# Side-chain replacements in a minibinder against a putative Se/S carrier protein

The target is a bacterial putative Se/S carrier protein-like domain-containing protein.

Target sequence: MKCVFIFESIHRVMKAEKLLKGKGIKIDLVPVPREISSDCGVAIELSTDSEKEACLLLGENKVSILECYARGPEGRFEKKVEIKI

Starting minibinder: GNATADYRIEVDDDGRPFLELIERLPGRRRTFRLFMSARKAADWLDMLESTYYTRDGTIYFPSEEEAEFLGDIFIRIAENHPDAELEVDAAN

A model of the two together, with the target as the first chain:
Amino acid sequence: MKCVFIFESIHRVMKAEKLLKGKGIKIDLVPVPREISSDCGVAIELSTDSEKEACLLLGENKVSILECYARGPEGRFEKKVEIKI
Amino acid sequence: GNATADYRIEVDDDGRPFLELIERLPGRRRTFRLFMSARKAADWLDMLESTYYTRDGTIYFPSEEEAEFLGDIFIRIAENHPDAELEVDAAN
């Protein structure tokens, strides 16, 4: 099971990517699907197992996550929680 | 502005699909070829068209900084995706 973090800008995505990789959290950069309304077309995908650690790390470094979606094996998105840090 | 990029999905001589981005900046040109499945290439092409101002396969950037940033995104995609491969060619 994967989750996808939506950010407000590409600058936020790149900062988040650097922080998460620096902590050894495995991530992917993925395009935001058209069915998700977003001002930023790039998102971060990671294992659900890493979600809590990732949220804590980004919160500690004041990088806001706008939304989090669950992504099943068939690629279907389901909104989990609105996150504002 | 003074920064544009052409983008397209192509296939190399070995039949490998890639998303190509040809950035044209004042005094220089950078070509990125992001090799990945045709489906994934199409998803990223969709992102370009939904994120940037595009016309007829060309992105028009508001600044050189935004063009540089997109090149950085292509690099990061390849770094985070073990099945993707990136070729970069900088022209004189």
């Amino acid at each position: 099971m994967k989750c996808v973090f939506i950010f407000e800008s590409i600058h936020r995505v790149m900062k988040a990517e650097k922080l998460l990789k620096g902590k050894g959290i495995k991530i992917d950069l993925v395009p935001v699907p058209r069915e998700i309304s977003s001002d930023c077309g790039v998102a971060i995908e990671l294992s659900t197992d890493s979600e809590k650690e990732a949220c804590l790390l980004l919160g500690e470094n004041k990088v806001s996550i706008l939304e989090c979606y669950a992504r099943g094996p068939e690629g279907r998105f389901e909104k989990k929680v609105e996150i504002k840090i | 502005g003074n920064a544009t990029a052409d983008y397209r999905i192509e296939v190399d001589d070995d039949g490998r699909p890639f998303l190509e981005l040809i950035e044209r900046l004042p005094g220089r040109r950078r070509t990125f070829r992001l090799f990945m499945s045709a489906r994934k290439a199409a998803d990223w092409l969709d992102m370009l068209e939904s994120t940037y101002y595009t016309r007829d396969g060309t992105i028009y950037f508001p600044s050189e900084e935004e063009a540089e940033f997109l090149g950085d995104i292509f690099i990061r995609i390849a770094e985070n995706h073990p099945d993707a491969e990136l070729e970069v060619d900088a022209a004189n």

All structures and binding effects described here come from calculation rather than measurement.

## The binder's helices and the adjoining loop

The first trial makes the replacement W44F in the starting design, our initial reference. In the binder's first helix, W44 rests against target L29, V30, P31 and V42. The variant is predicted to bind more weakly, so W44 stays. The calculation cannot place this variant reliably on the target, which suggests that the smaller ring covers too little of this nonpolar patch.

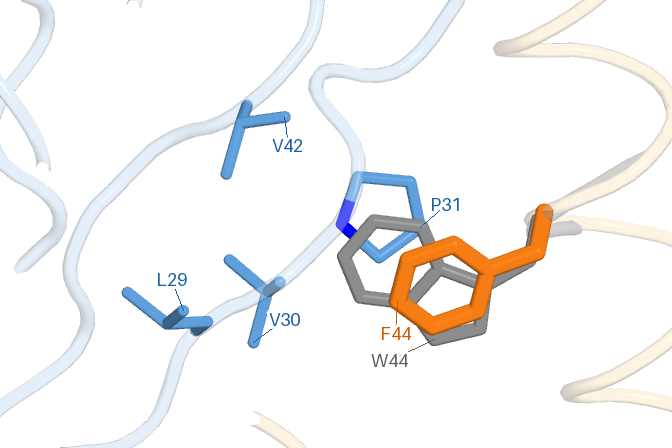
W44F, laid onto the reference pose, with the old side chain gray, the new one orange, and target L29, V30, P31 and V42 blue. In every panel, a dashed line is a polar contact in that particular model; only those that persist from model to model count as bonds in the text.

Next comes D72E in the second helix, where the aspartate only grazes target M14. The modelled interaction gets stronger, and the variant becomes the reference. E72 now lies against M14, and binder S50 gains contact with target R34. The extra methylene probably supplies reach while preserving the charge.

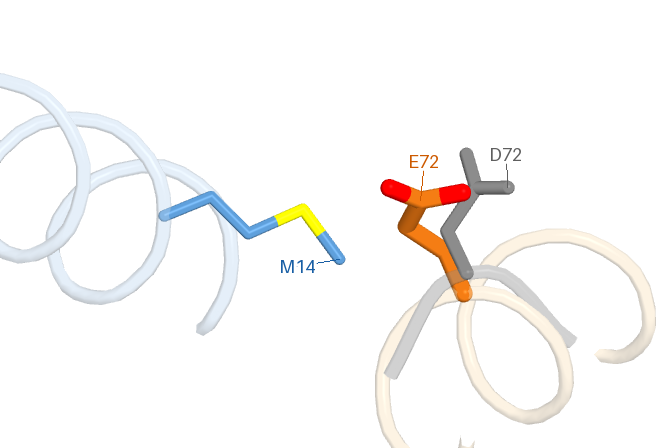
D72E beside target M14.

H81D changes a loop residue that leans on target D28. The calculation favors it, and it is carried forward. D81 makes only marginal contact with D28. Less contact and an acid near another acid would not normally help, so the contacts leave this gain unexplained.

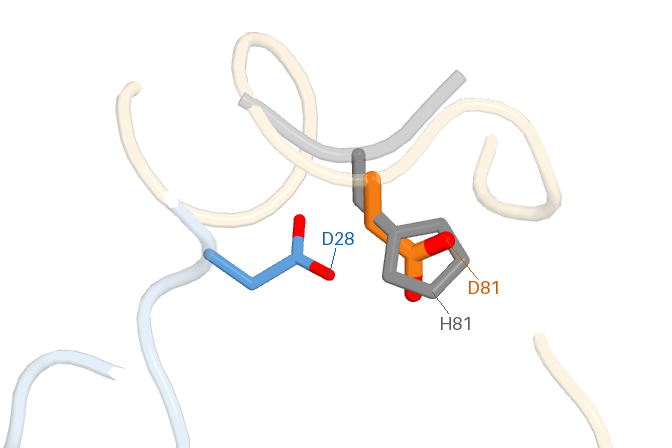
H81D beside target D28.

F69L alters a second-helix residue that touches I10, H11 and M14 on a target helix. The variant is predicted to bind much more tightly and becomes the reference. L69 keeps I10 and H11 but releases M14. Meanwhile, binder I73 reaches target V42, and binder N80 gains a backbone hydrogen bond with target K26. The smaller side chain may let the whole helix settle more snugly.

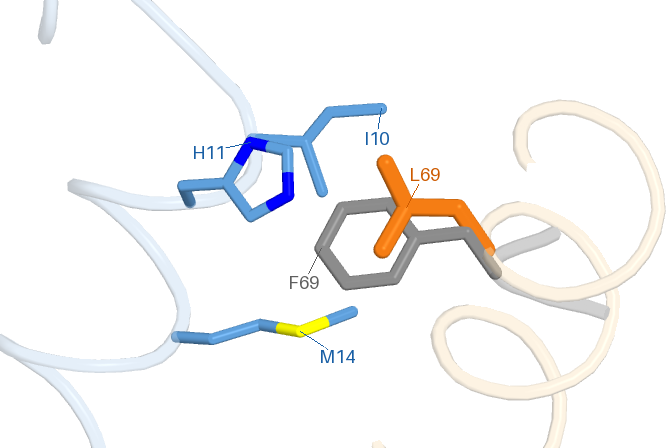
F69L with target I10, H11 and M14.

## Around target L29, and a binder strand

I77V shortens a second-helix side chain that contacts target L29. Predicted binding is essentially unchanged, and the reference keeps I77. Valine still reaches L29, so the missing methyl group seems dispensable.

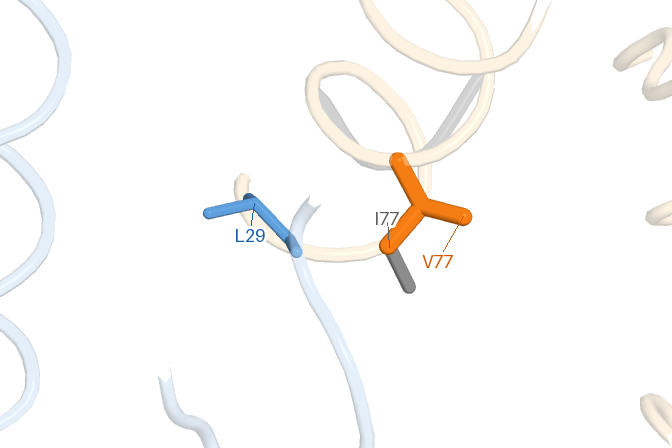
I77V beside target L29.

I77Y puts an aromatic ring in place of the same isoleucine at target L29. This variant is expected to be a weaker binder and is set aside. Y77 still touches L29, but target K21 loses its hydrogen bond to binder N80 and pairs with binder E79 instead. The bulky ring may nudge the end of the helix out of position.

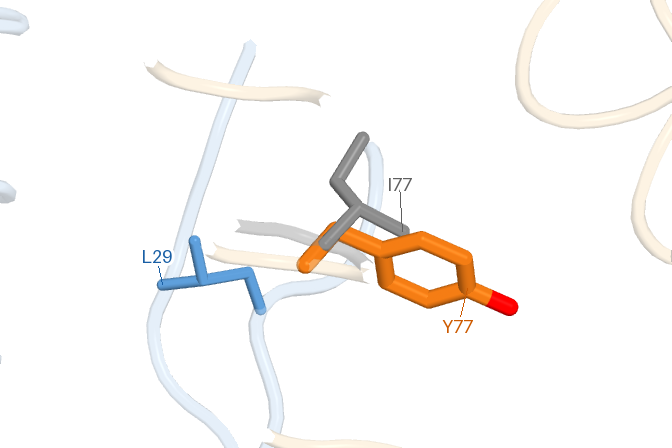
I77Y beside target L29.

E23Q removes a charge from the binder's second strand, at a site with no lasting target contact. The calculation has no clear preference, so E23 remains. Glutamine also stays clear of the target, which probably explains the indifference.

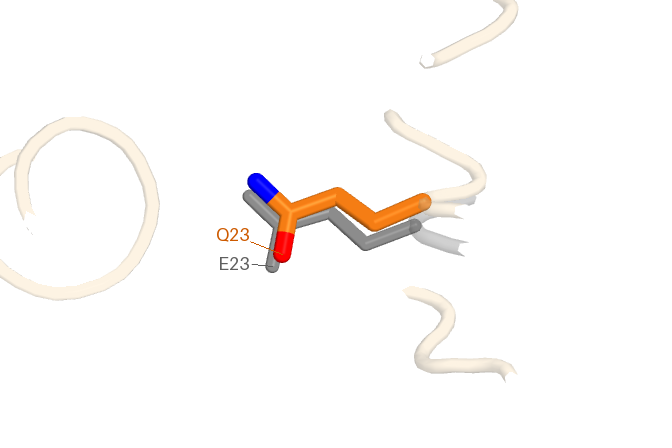
E23Q, with no target residue near enough to draw.

## The polar edge and the patch around target P31

N80F replaces a second-helix asparagine that hydrogen-bonds to target E17 and K21, lies against K21 and I27, and has a backbone hydrogen bond with K26. The modelled interaction gets much weaker, and N80 stays. F80 touches target E17, I27, D28 and L29, but the hydrogen bonds vanish and contacts shift along both binder helices. Nonpolar surface apparently cannot make up for that polar network.

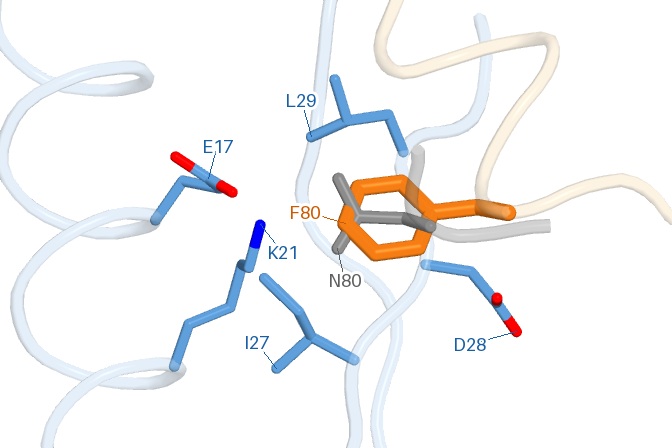
N80F with target E17, K21, I27, D28 and L29.

M47W enlarges a first-helix residue that sits against target P31 and G41. The calculation strongly disfavors it, leaving M47 in place. Tryptophan keeps both partners, adds target V42 and hydrogen-bonds to the G41 backbone. However, binder I73 loses V42, and binder D81 comes near the like-charged target D28. The large ring may win its local contacts at the expense of the second helix's fit.

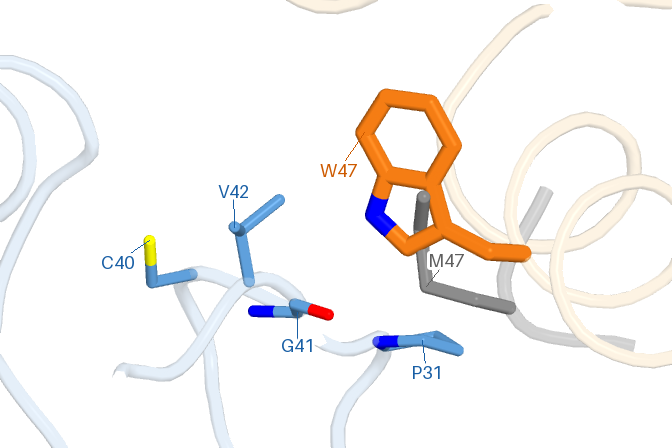
M47W with target P31, C40, G41 and V42.

D81K reverses the charge of the loop residue that brushes target D28. The variant is predicted to bind more weakly, so D81 is retained. Lysine finds no steady partner, not even D28. Binder N80 loses its hydrogen bond to target E17, and binder S50 leaves target R34. Since aspartate outranks both histidine and lysine, this position may act indirectly, through the neighboring helix end.

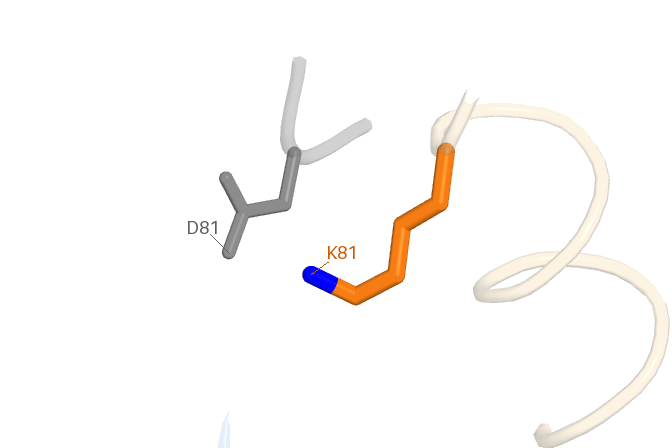
D81K, with the reference binder laid onto the new pose and no target residue near enough to draw.

N80Y returns to the asparagine that bonds with target E17, K21 and K26 and touches I27. The result is expected to be a weaker binder and is not kept. Tyrosine covers the same target residues as phenylalanine but preserves hydrogen bonding to E17. That may explain its milder penalty, although the bonds to K21 and K26 are still lost.

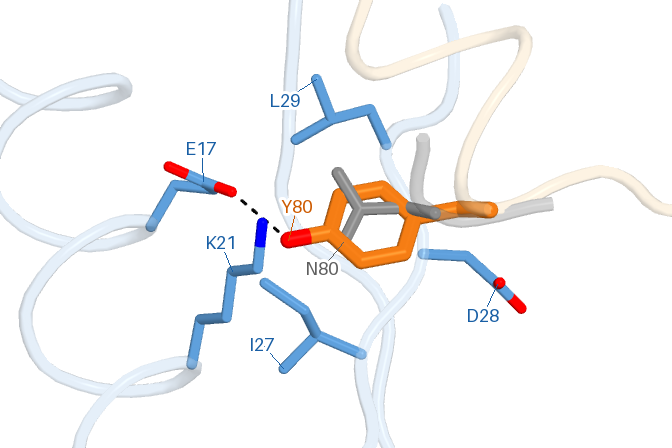
N80Y with target E17, K21, I27, D28 and L29.

## The binder's termini and helical face

N2S changes a loop residue near the binder's amino terminus that has no persistent target contact. The modelled interaction holds about level, and the reference is unchanged. Serine likewise finds no partner, consistent with a position that contributes little to the interface.

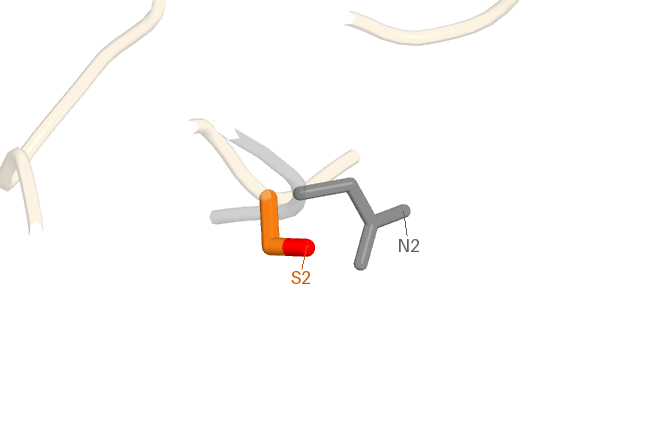
N2S, with no target residue near enough to draw.

W44L puts an aliphatic side chain in place of the tryptophan covering target L29, V30, P31 and V42. The variant is predicted to bind far more weakly and is dropped. As with phenylalanine, no dependable bound arrangement emerges. Both substitutes are hydrophobic, so the patch seems to need the breadth of the indole ring as well.

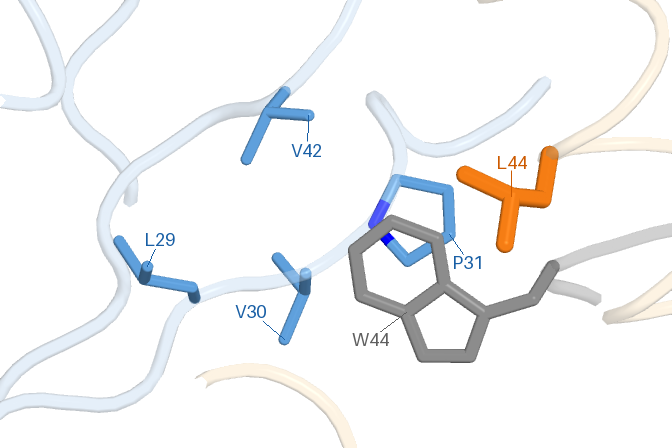
W44L with target L29, V30, P31 and V42.

R76V replaces a second-helix arginine that lies along target M14 and E17 and forms a salt bridge with E17. It is heavily disfavored by the calculation, and R76 stays. Valine touches target E17 and L29 but loses M14 and the salt bridge, while binder N80 loses its hydrogen bond to target K21. Arginine probably suits this site by combining a long stem for packing with a positive tip.

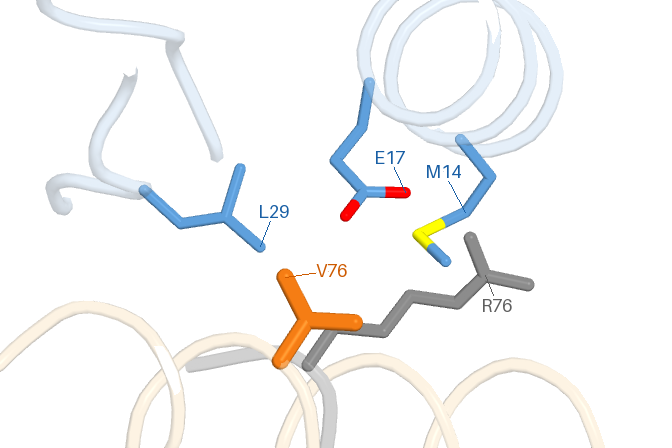
R76V with target M14, E17 and L29.

I77T introduces a small polar side chain where isoleucine meets target L29. Predicted binding stays about the same, and I77 is kept. Threonine only skims L29, while binder E65 gains a hydrogen bond to target H11. Either that bond compensates, or close packing at position 77 matters little.

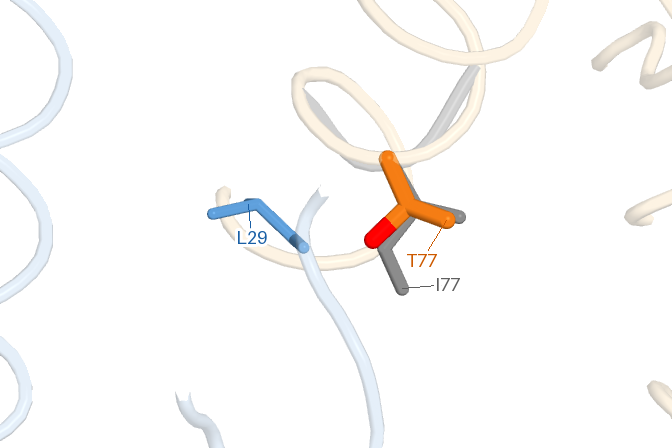
I77T beside target L29.

N80E puts an acid in place of the neutral amide residue amid target E17, K21, K26 and I27. The variant is expected to be a much weaker binder and is discarded. E80 forms a salt bridge with K21 and still touches I27, but it sits near the negative E17 and lacks asparagine's hydrogen-bond network. Repulsion and lost bonds likely outweigh the new ion pair.

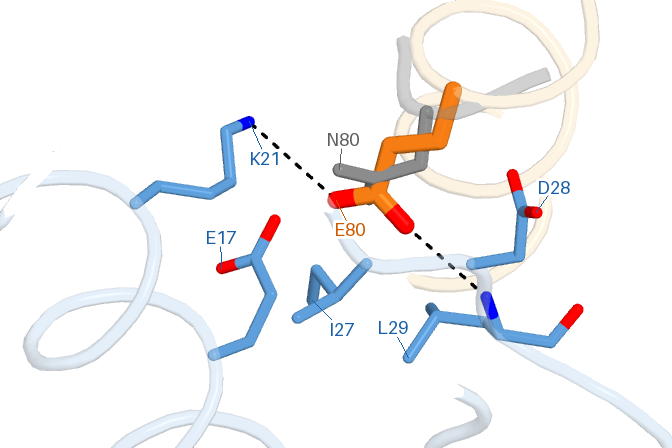
N80E with target E17, K21, I27, D28 and L29.

A91L enlarges a residue in the binder's fifth strand that makes no stable target contact. The modelled interaction gets weaker, so A91 remains. Leucine does not engage the target either, although binder D81 moves near the like-charged target D28. An effect through the binder's fold is possible, but the contacts give no direct explanation.

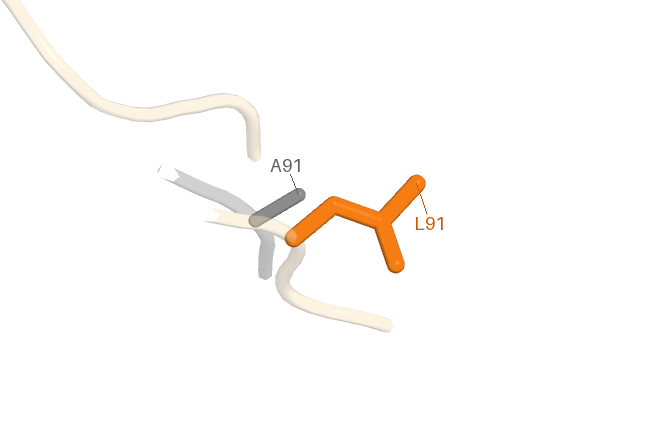
A91L, with no target residue near enough to draw.

## The interface as a whole

The best design of the series carries F69L+D72E+H81D and is predicted to bind much more tightly than the start.

Final sequence: GNATADYRIEVDDDGRPFLELIERLPGRRRTFRLFMSARKAADWLDMLESTYYTRDGTIYFPSEEEAELLGEIFIRIAENDPDAELEVDAAN

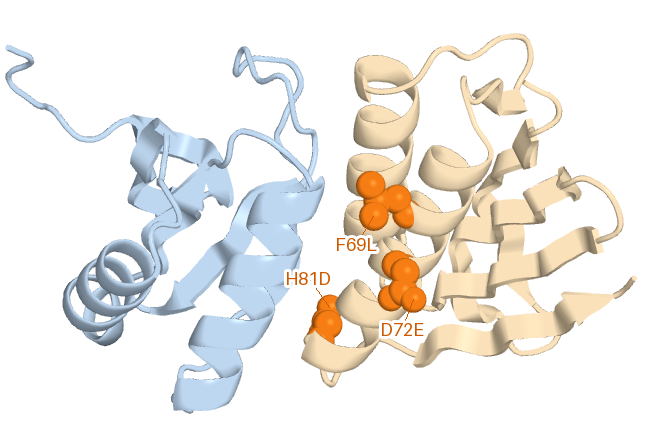
The final complex, with the target pale blue, the binder pale orange and the side chains of F69L+D72E+H81D as orange spheres.

On the target's nonpolar patch of L29, V30, P31 and V42, the predictions favor a broad tryptophan at binder position 44, with a flexible methionine nearby at 47. Along the target helix, they favor leucine at 69 against I10 and H11, glutamate at 72 to reach M14, and arginine at 76 to pair with E17. Binder I73 spans target I10, M14 and V42, though no trial varies it.

At the polar edge, the predictions favor a compact, neutral asparagine at binder position 80, able to hydrogen-bond with both target E17 and K21. They also prefer aspartate at 81, for less clear reasons, and accept isoleucine, valine or threonine at 77. They argue against shrinking binder W44, trading R76 for a short nonpolar residue, placing an acid at 80, or putting aromatic bulk at 47, 69, 77 or 80, even where that bulk adds local contact.